The target was an anti-sigma factor antagonist from Actinacidiphila alni, or possibly one domain of it. Its site combined helical surfaces with an adjoining, largely hydrophobic loop, and the binder was a nanobody.

Target sequence: MSDHTLTVSSQPHALGATVIGVRGELDQHTAPQLHDALADAPFTPGGRVILDLAALHYCDSTGITALIAAYQLADRSGARLTLAGPREDLMRLFSVLGIDQLFVVQPTVEEAVASEGHH

Starting nanobody, numbered sequentially rather than by an antibody scheme: QVQLVESGGGSVQAGGSLRLSCAASGSGFSIIIMGWYRQAPGKQRELVAAITGDGLTLYADFVKGRFTISRDNAKNTVYLQMNSLKPEDTAVYYCKAVITWEDDPGELYRYWGQGTQVTVSS

A model of the two together, with the target as the first chain:
Amino acid sequence: MSDHTLTVSSQPHALGATVIGVRGELDQHTAPQLHDALADAPFTPGGRVILDLAALHYCDSTGITALIAAYQLADRSGARLTLAGPREDLMRLFSVLGIDQLFVVQPTVEEAVASEGHH
Amino acid sequence: QVQLVESGGGSVQAGGSLRLSCAASGSGFSIIIMGWYRQAPGKQRELVAAITGDGLTLYADFVKGRFTISRDNAKNTVYLQMNSLKPEDTAVYYCKAVITWEDDPGELYRYWGQGTQVTVSS
Repeated sequence: MSDHTLTVSSQPHALGATVIGVRGELDQHTAPQLHDALADAPFTPGGRVILDLAALHYCDSTGITALIAAYQLADRSGARLTLAGPREDLMRLFSVLGIDQLFVVQPTVEEAVASEGHH
Repeated sequence: QVQLVESGGGSVQAGGSLRLSCAASGSGFSIIIMGWYRQAPGKQRELVAAITGDGLTLYADFVKGRFTISRDNAKNTVYLQMNSLKPEDTAVYYCKAVITWEDDPGELYRYWGQGTQVTVSS
């Protein structure tokens, strides 16, 4: 049967952003791992946090709530949050929920890092 | 079947306040997210504010600080308190709900209210 696992990693990037890799399945059982990683991430004024979602294969409505929590944390802290590489089915879920306008999305981490800096 | 019942719209002078409400009637479902969208003539419908079933709030940049969304879970009702209203806020405001049915939890269903007019005079 399917494996309800999630791997969350955090790495500083050479350009000062923090990249949080989210791999596997994000649902009710695994969302706490993402919440823990977000609590430790540098959400500070002017901070840059990138969620790398390229290896996120499954995300249900509970998983979306965890991503919304990341958005809210960034918004409250004055940090910038960018989602890198969300799959098309995740983008459709954002659209159904009506929240696609909230997220800054880039195809890759490299593009997310490059797109920073200019208002 | 879910029905969204909106109320609280109307006309006010710039700087005034209005409170919108939207109640989701029916049973056998869970609210994933509810919120408010607006559409001015000639413009696309845009998100104003939303709140999740867990109570997380989301605001569009143009209304943050002036509007507050809240919910009453016991009544499946959301409220939008709109303060410091500007003529640019004039629009039809639509309630939206996204739900799951208890007997079909893998599927999301979207419902829209009929809209309520908000008019802000200078």

Every structure here was modeled, and every statement about binding is a prediction from those models, not a measurement.

At the start, the nanobody's CDR2 lay against target T65, I68, A69, Y71, Q72 and L102. CDR1 touched target S61 and L97, while CDR3 covered target V96 and L97. Each candidate was built on the parent, the best design up to that point, and compared with it.

The first candidate carried I32->K in CDR1 and scored below the parent. Isoleucine had rested against target S61, whereas the lysine version could not be placed reliably on the target. A long, charged side chain may have suited that spot poorly, but there were no dependable contacts to confirm it.

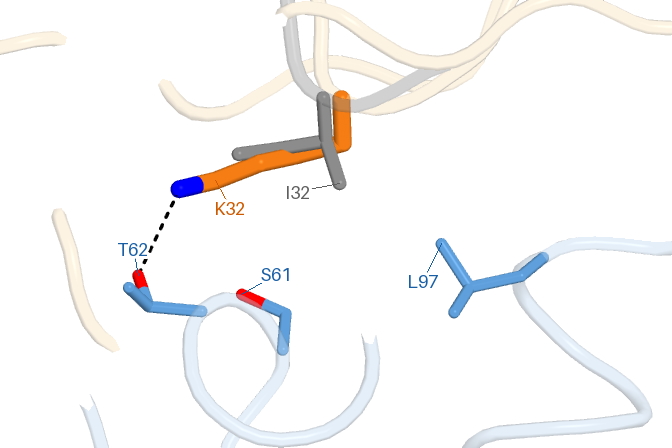
I32->K near target S61, T62 and L97, with the old side chain in gray, the new one in orange and target residues in blue. In every panel, a dashed line is a polar contact in that particular model; the discussion ignores those that don't recur across predictions.

With T100->E in CDR3, predicted binding was stronger. Threonine had made no lasting contact, while the longer glutamate just reached target S61. A carboxylate can accept a hydrogen bond from serine, though so light a touch explained the gain only in part. This candidate became the parent.

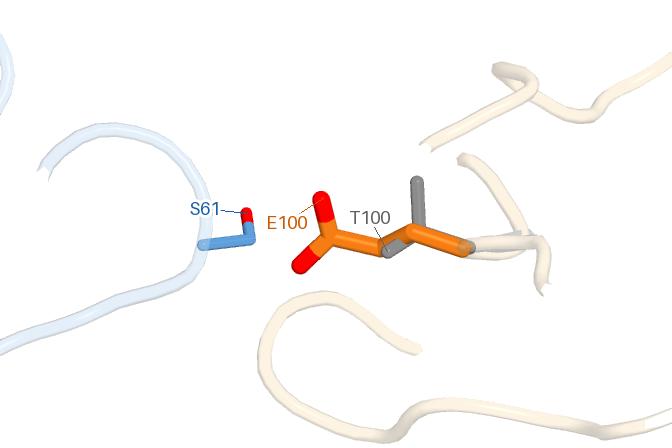
T100->E beside target S61.

Combining I32->M, I33->L and L58->Y sent computed binding far down. In the parent, binder I32 had touched target S61 and L97, binder I33 had met L97 too, and binder L58 had sat among target I68, Y71 and L102. The candidate had no trustworthy pose, so the loss could not be traced to any one replacement.

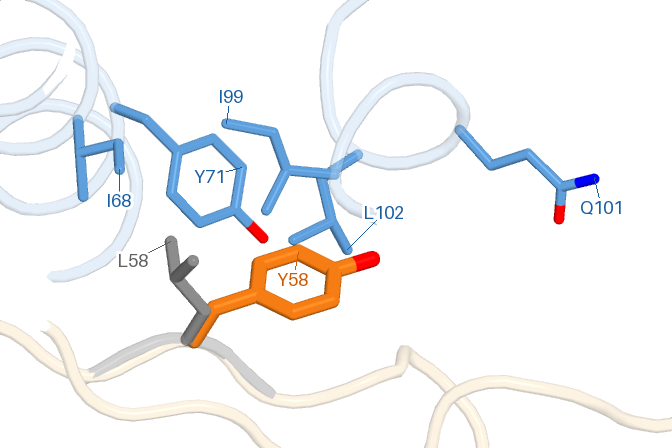
L58->Y, overlaid on the parent's pose, among target I68, Y71, I99, Q101 and L102.

A candidate with L56->Y, L58->I and R110->K ranked better. Tyrosine kept the contacts with target A69 and Q72 and traded I68 for T65, plausibly because its broad ring suited the helix surface. Binder I58 still met target I68, Y71 and L102, and binder K110 still met target V96.

Elsewhere, binder D54 settled against target T65 and binder E100 formed a hydrogen bond to target S61, although binder T57 lost its backbone hydrogen bond to target Q72. No single replacement could be credited, and all three passed into the new parent.

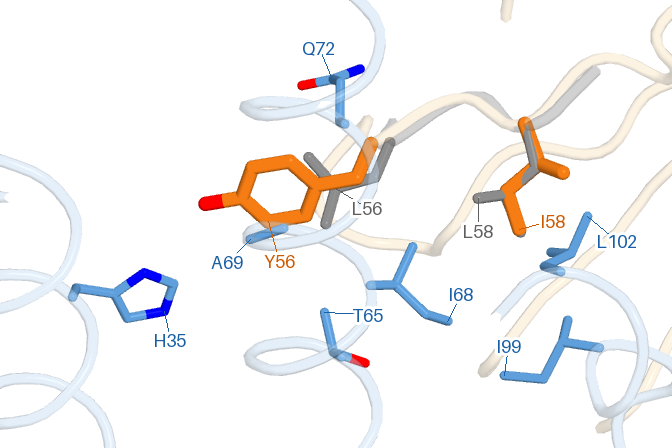
L56->Y and L58->I with target H35, T65, I68, A69, Q72, I99 and L102.

Predicted affinity was much lower for I33->L, Y56->L and L108->P together. The parent had used binder I33 against target L97, Y56 against the target helix, and L108 against target V96 and L97. No convincing complex emerged. Proline restricts the backbone and might have distorted CDR3, but its effect was not separated from the others.

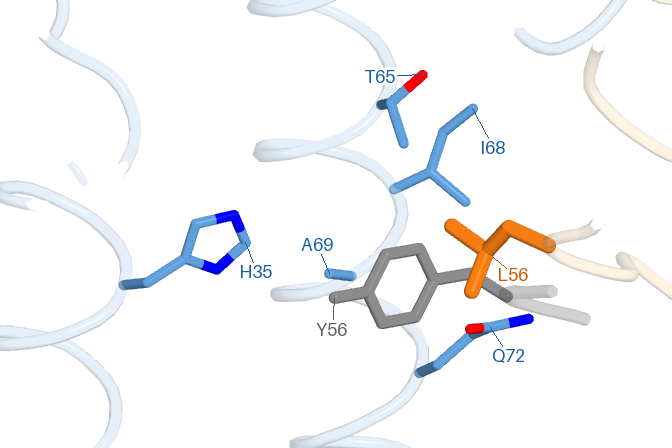
Y56->L near target H35, T65, I68, A69 and Q72.

The set D54->N, Y56->S and V98->L scored far below the parent. It removed a charge beside target T65, took away the ring lying on target T65, A69 and Q72, and enlarged a side chain touching target L97. Lost packing or crowding could have contributed, though the modeled placement was too uncertain to tell.

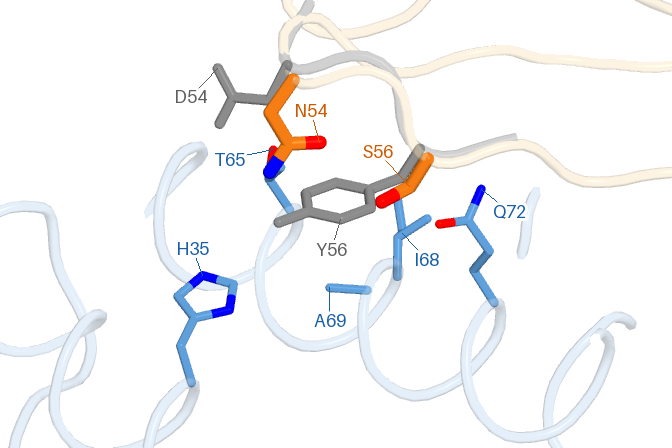
Y56->S and D54->N, overlaid on the parent's pose, with target H35, T65, I68, A69 and Q72.

On its own, Y56->H made predicted binding weaker. Histidine stayed against target A69 and Q72 and even added a hydrogen bond to Q72, but both it and binder D54 lost touch with target T65. The smaller ring apparently covered less of the helix, and the new polar contact did not compensate.

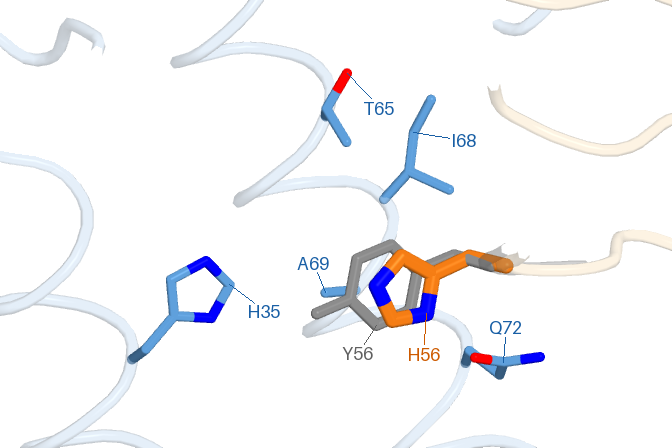
Y56->H alongside target H35, T65, I68, A69 and Q72.

After Y59->N in CDR2, computed binding was essentially unchanged. Both side chains only grazed target Y71, which suggested that this position contributed little. The backbone hydrogen bond from binder T57 to target Q72 returned without a clear benefit, and the parent was kept.

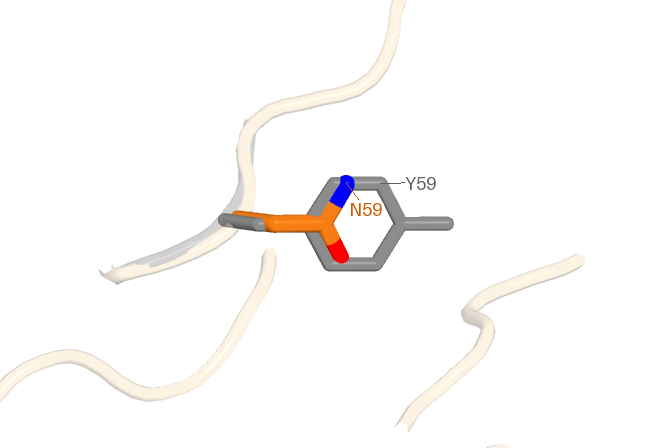
Y59->N, with no target residue near enough to be drawn.

The single replacement I33->L gave higher predicted affinity. Leucine lay against target L97 as isoleucine had, while binder T57 regained its backbone hydrogen bond to target Q72 and binder I32 lost contact with target L97. Leucine branches farther from the backbone, which may have fitted this hydrophobic patch better.

This candidate became the parent. The same replacement had appeared in two combinations that ranked far worse, a reminder that a group's outcome can conceal a useful member.

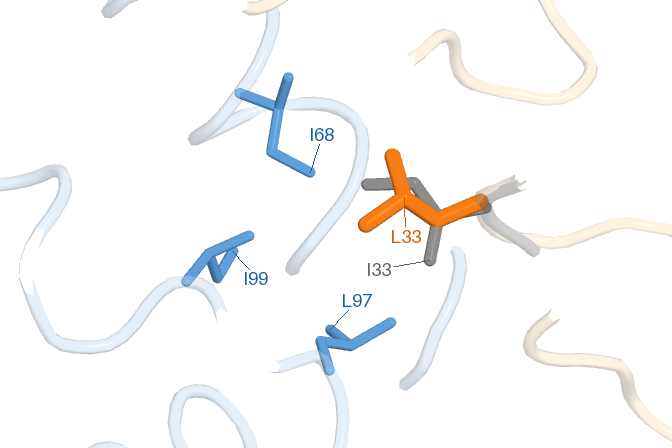
I33->L facing target I68, L97 and I99.

With T52->V in CDR2, the design ranked far worse. Threonine had touched target T65 and I68, but valine kept only I68. Binder D54 also came away from target T65, while binder I32 regained target L97. Since valine is nearly threonine's shape, with a methyl in place of the hydroxyl, that hydroxyl probably helped seat the loop.

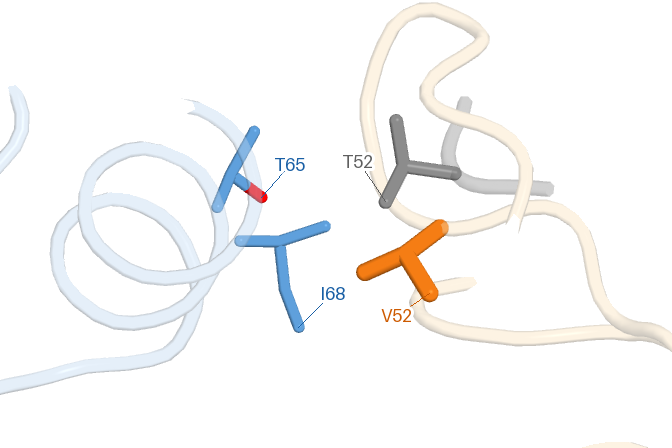
T52->V next to target T65 and I68.

Predicted binding became much weaker with L33->V. Valine still touched target L97 and no other contact changed, so the contacts alone did not explain the drop. The order of leucine, then isoleucine, then valine would fit a position that needed reach and preferred branching away from the backbone.

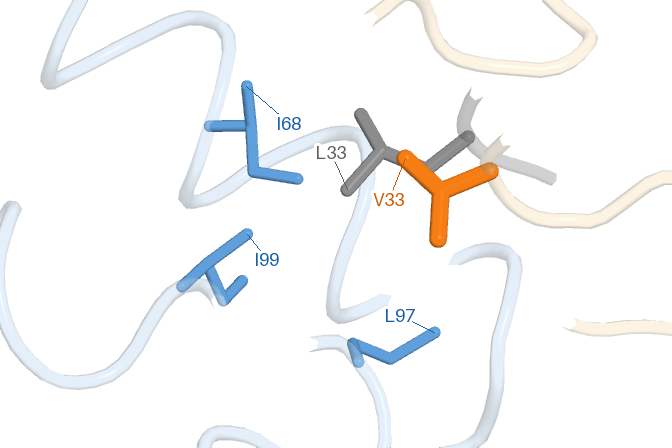
L33->V facing target I68, L97 and I99.

A candidate carrying Y56->I, T57->S and I58->L scored far below the parent. Binder Y56 had by now spanned target H35, T65, A69 and Q72; isoleucine gave up H35 and T65 and picked up I68. Serine kept the backbone hydrogen bond to target Q72 but lost threonine's additional hydrogen bond to it.

Binder L58 had the same target neighbors as I58. Framework residue L47 gained contact with target L102, while binder D54 lost target T65. A looser hold on the helix was a plausible cause, with each replacement's share unresolved.

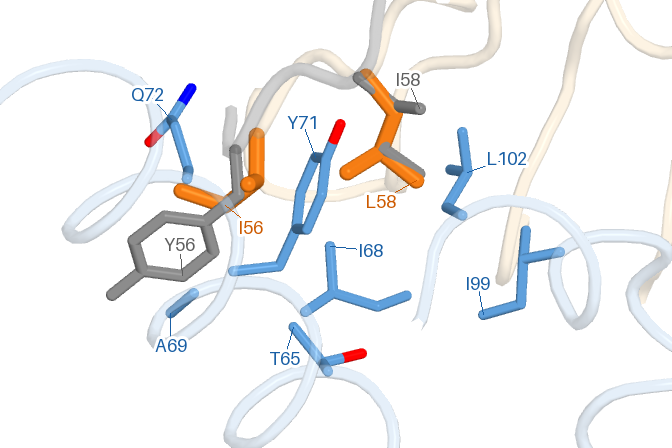
Y56->I and I58->L among target T65, I68, A69, Y71, Q72, I99 and L102.

When Y56->I was made alone, computed binding went down sharply. Isoleucine retained target A69 and Q72 but not H35 or T65, and binder D54 again left target T65. A new hydrogen bond from framework Y37 to the backbone of target L97 did not offset this. Exchanging the broad ring for a compact, branched side chain was thus enough for a large predicted loss.

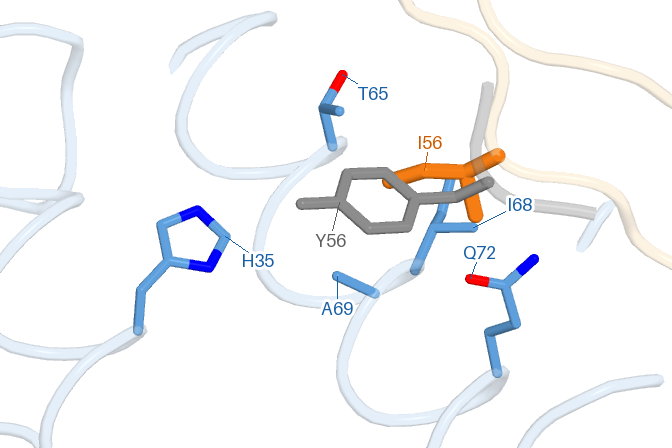
Y56->I near target H35, T65, I68, A69 and Q72.

The I32->V candidate ranked about level with the parent. Valine maintained the contact with target S61 and also touched L97. A slightly smaller nonpolar side chain seemed acceptable where lysine had not been, but the replacement was not carried forward.

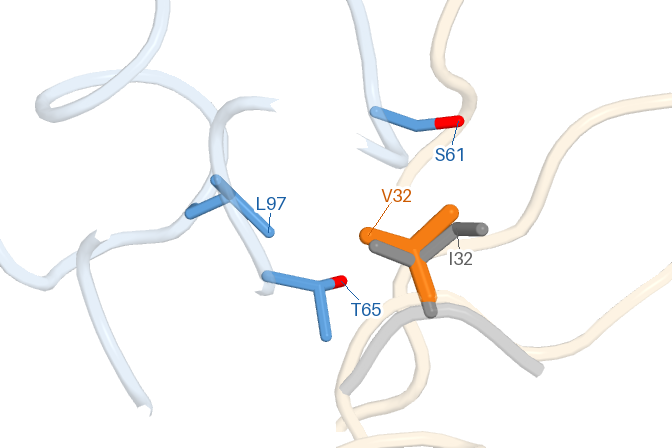
I32->V with target S61, T65 and L97.

Together, T52->I, Y56->K and L108->H gave far lower predicted affinity. They removed the hydroxyl near target T65 and I68, the ring across the target helix, and the leucine against target V96 and L97. The nanobody found no reliable position. Earlier single replacements made positions 52 and 56 reasonable suspects, without clearing 108.

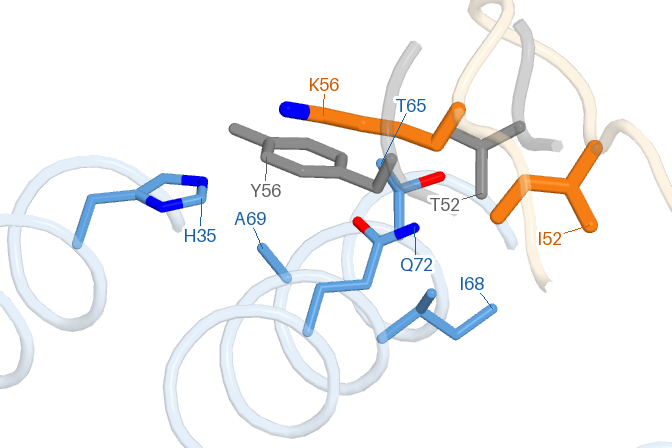
Y56->K and T52->I beside target H35, T65, I68, A69 and Q72.

The combination of I32->V, I58->W and L108->K ranked far worse, and its pose was uncertain. Valine at 32 had been neutral alone, which pointed toward the other replacements. Tryptophan may have been too bulky for isoleucine's place among target I68, Y71 and L102, or lysine too polar for leucine's place on target V96 and L97.

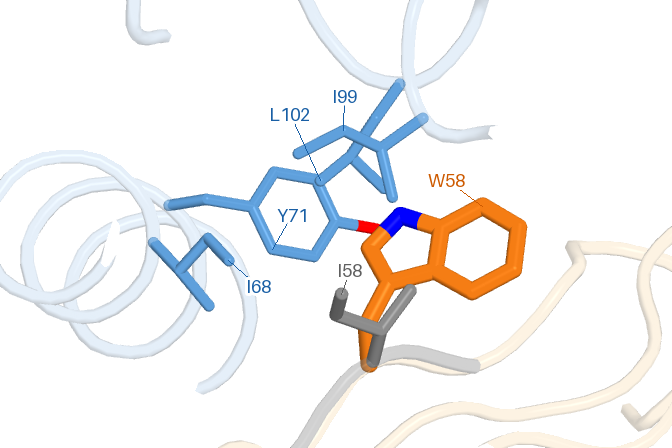
I58->W, overlaid on the parent's pose, among target I68, Y71, I99 and L102.

For L33->P, V98->L and L108->R, predicted binding was far weaker. All three original side chains had converged on target L97, with binder L108 also covering target V96. Adding a backbone constraint, extra bulk and a charge probably disrupted that cluster, although no dependable structure showed how.

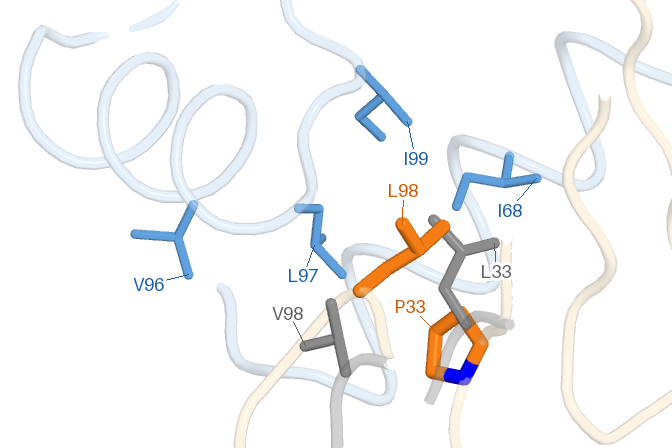
V98->L and L33->P, overlaid on the parent's pose, near target I68, V96, L97 and I99.

The best design overall carried I33->L, L56->Y, L58->I, T100->E and R110->K. It ranked far better than the starting nanobody, and its interface was modeled with confidence.

Final sequence: QVQLVESGGGSVQAGGSLRLSCAASGSGFSIILMGWYRQAPGKQRELVAAITGDGYTIYADFVKGRFTISRDNAKNTVYLQMNSLKPEDTAVYYCKAVIEWEDDPGELYKYWGQGTQVTVSS

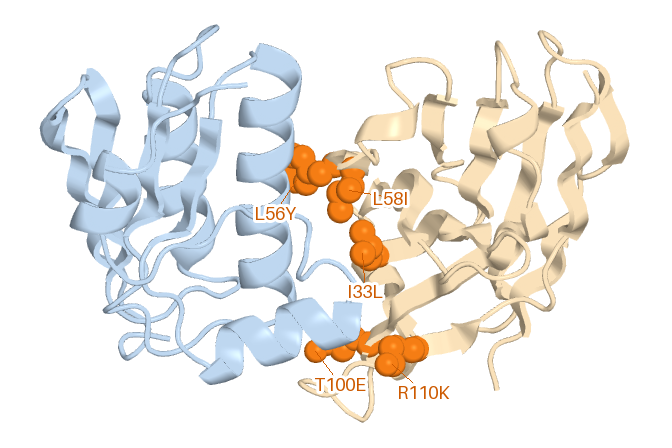
The whole final complex, with the target in pale blue, the binder in pale orange and side chains that differ from the start as orange spheres.

Along the target helix, the predictions favored a CDR2 with tyrosine at 56, broad enough to span target H35, T65, A69 and Q72, and threonine at 52 against target T65 and I68. The best design also kept binder D54 on target T65, binder T57 hydrogen bonded to target Q72, and a medium aliphatic side chain at 58 among target I68, Y71 and L102.

Around target V96 and L97, they favored a nonpolar cluster of binder L33, V98 and L108, with the clearest evidence for leucine at 33. Binder Y37 and K96 added hydrogen bonds to the target backbone there. Near target S61, glutamate was preferred to threonine at binder position 100, and either isoleucine or valine served at 32.

The predictions argued against lysine at binder position 32, valine at 33 or 52, and histidine or isoleucine at 56. Aromatics at 58, leucine at 98, and proline or polar side chains at 108 appeared only in combinations that ranked far worse, so they warranted caution but were never judged individually.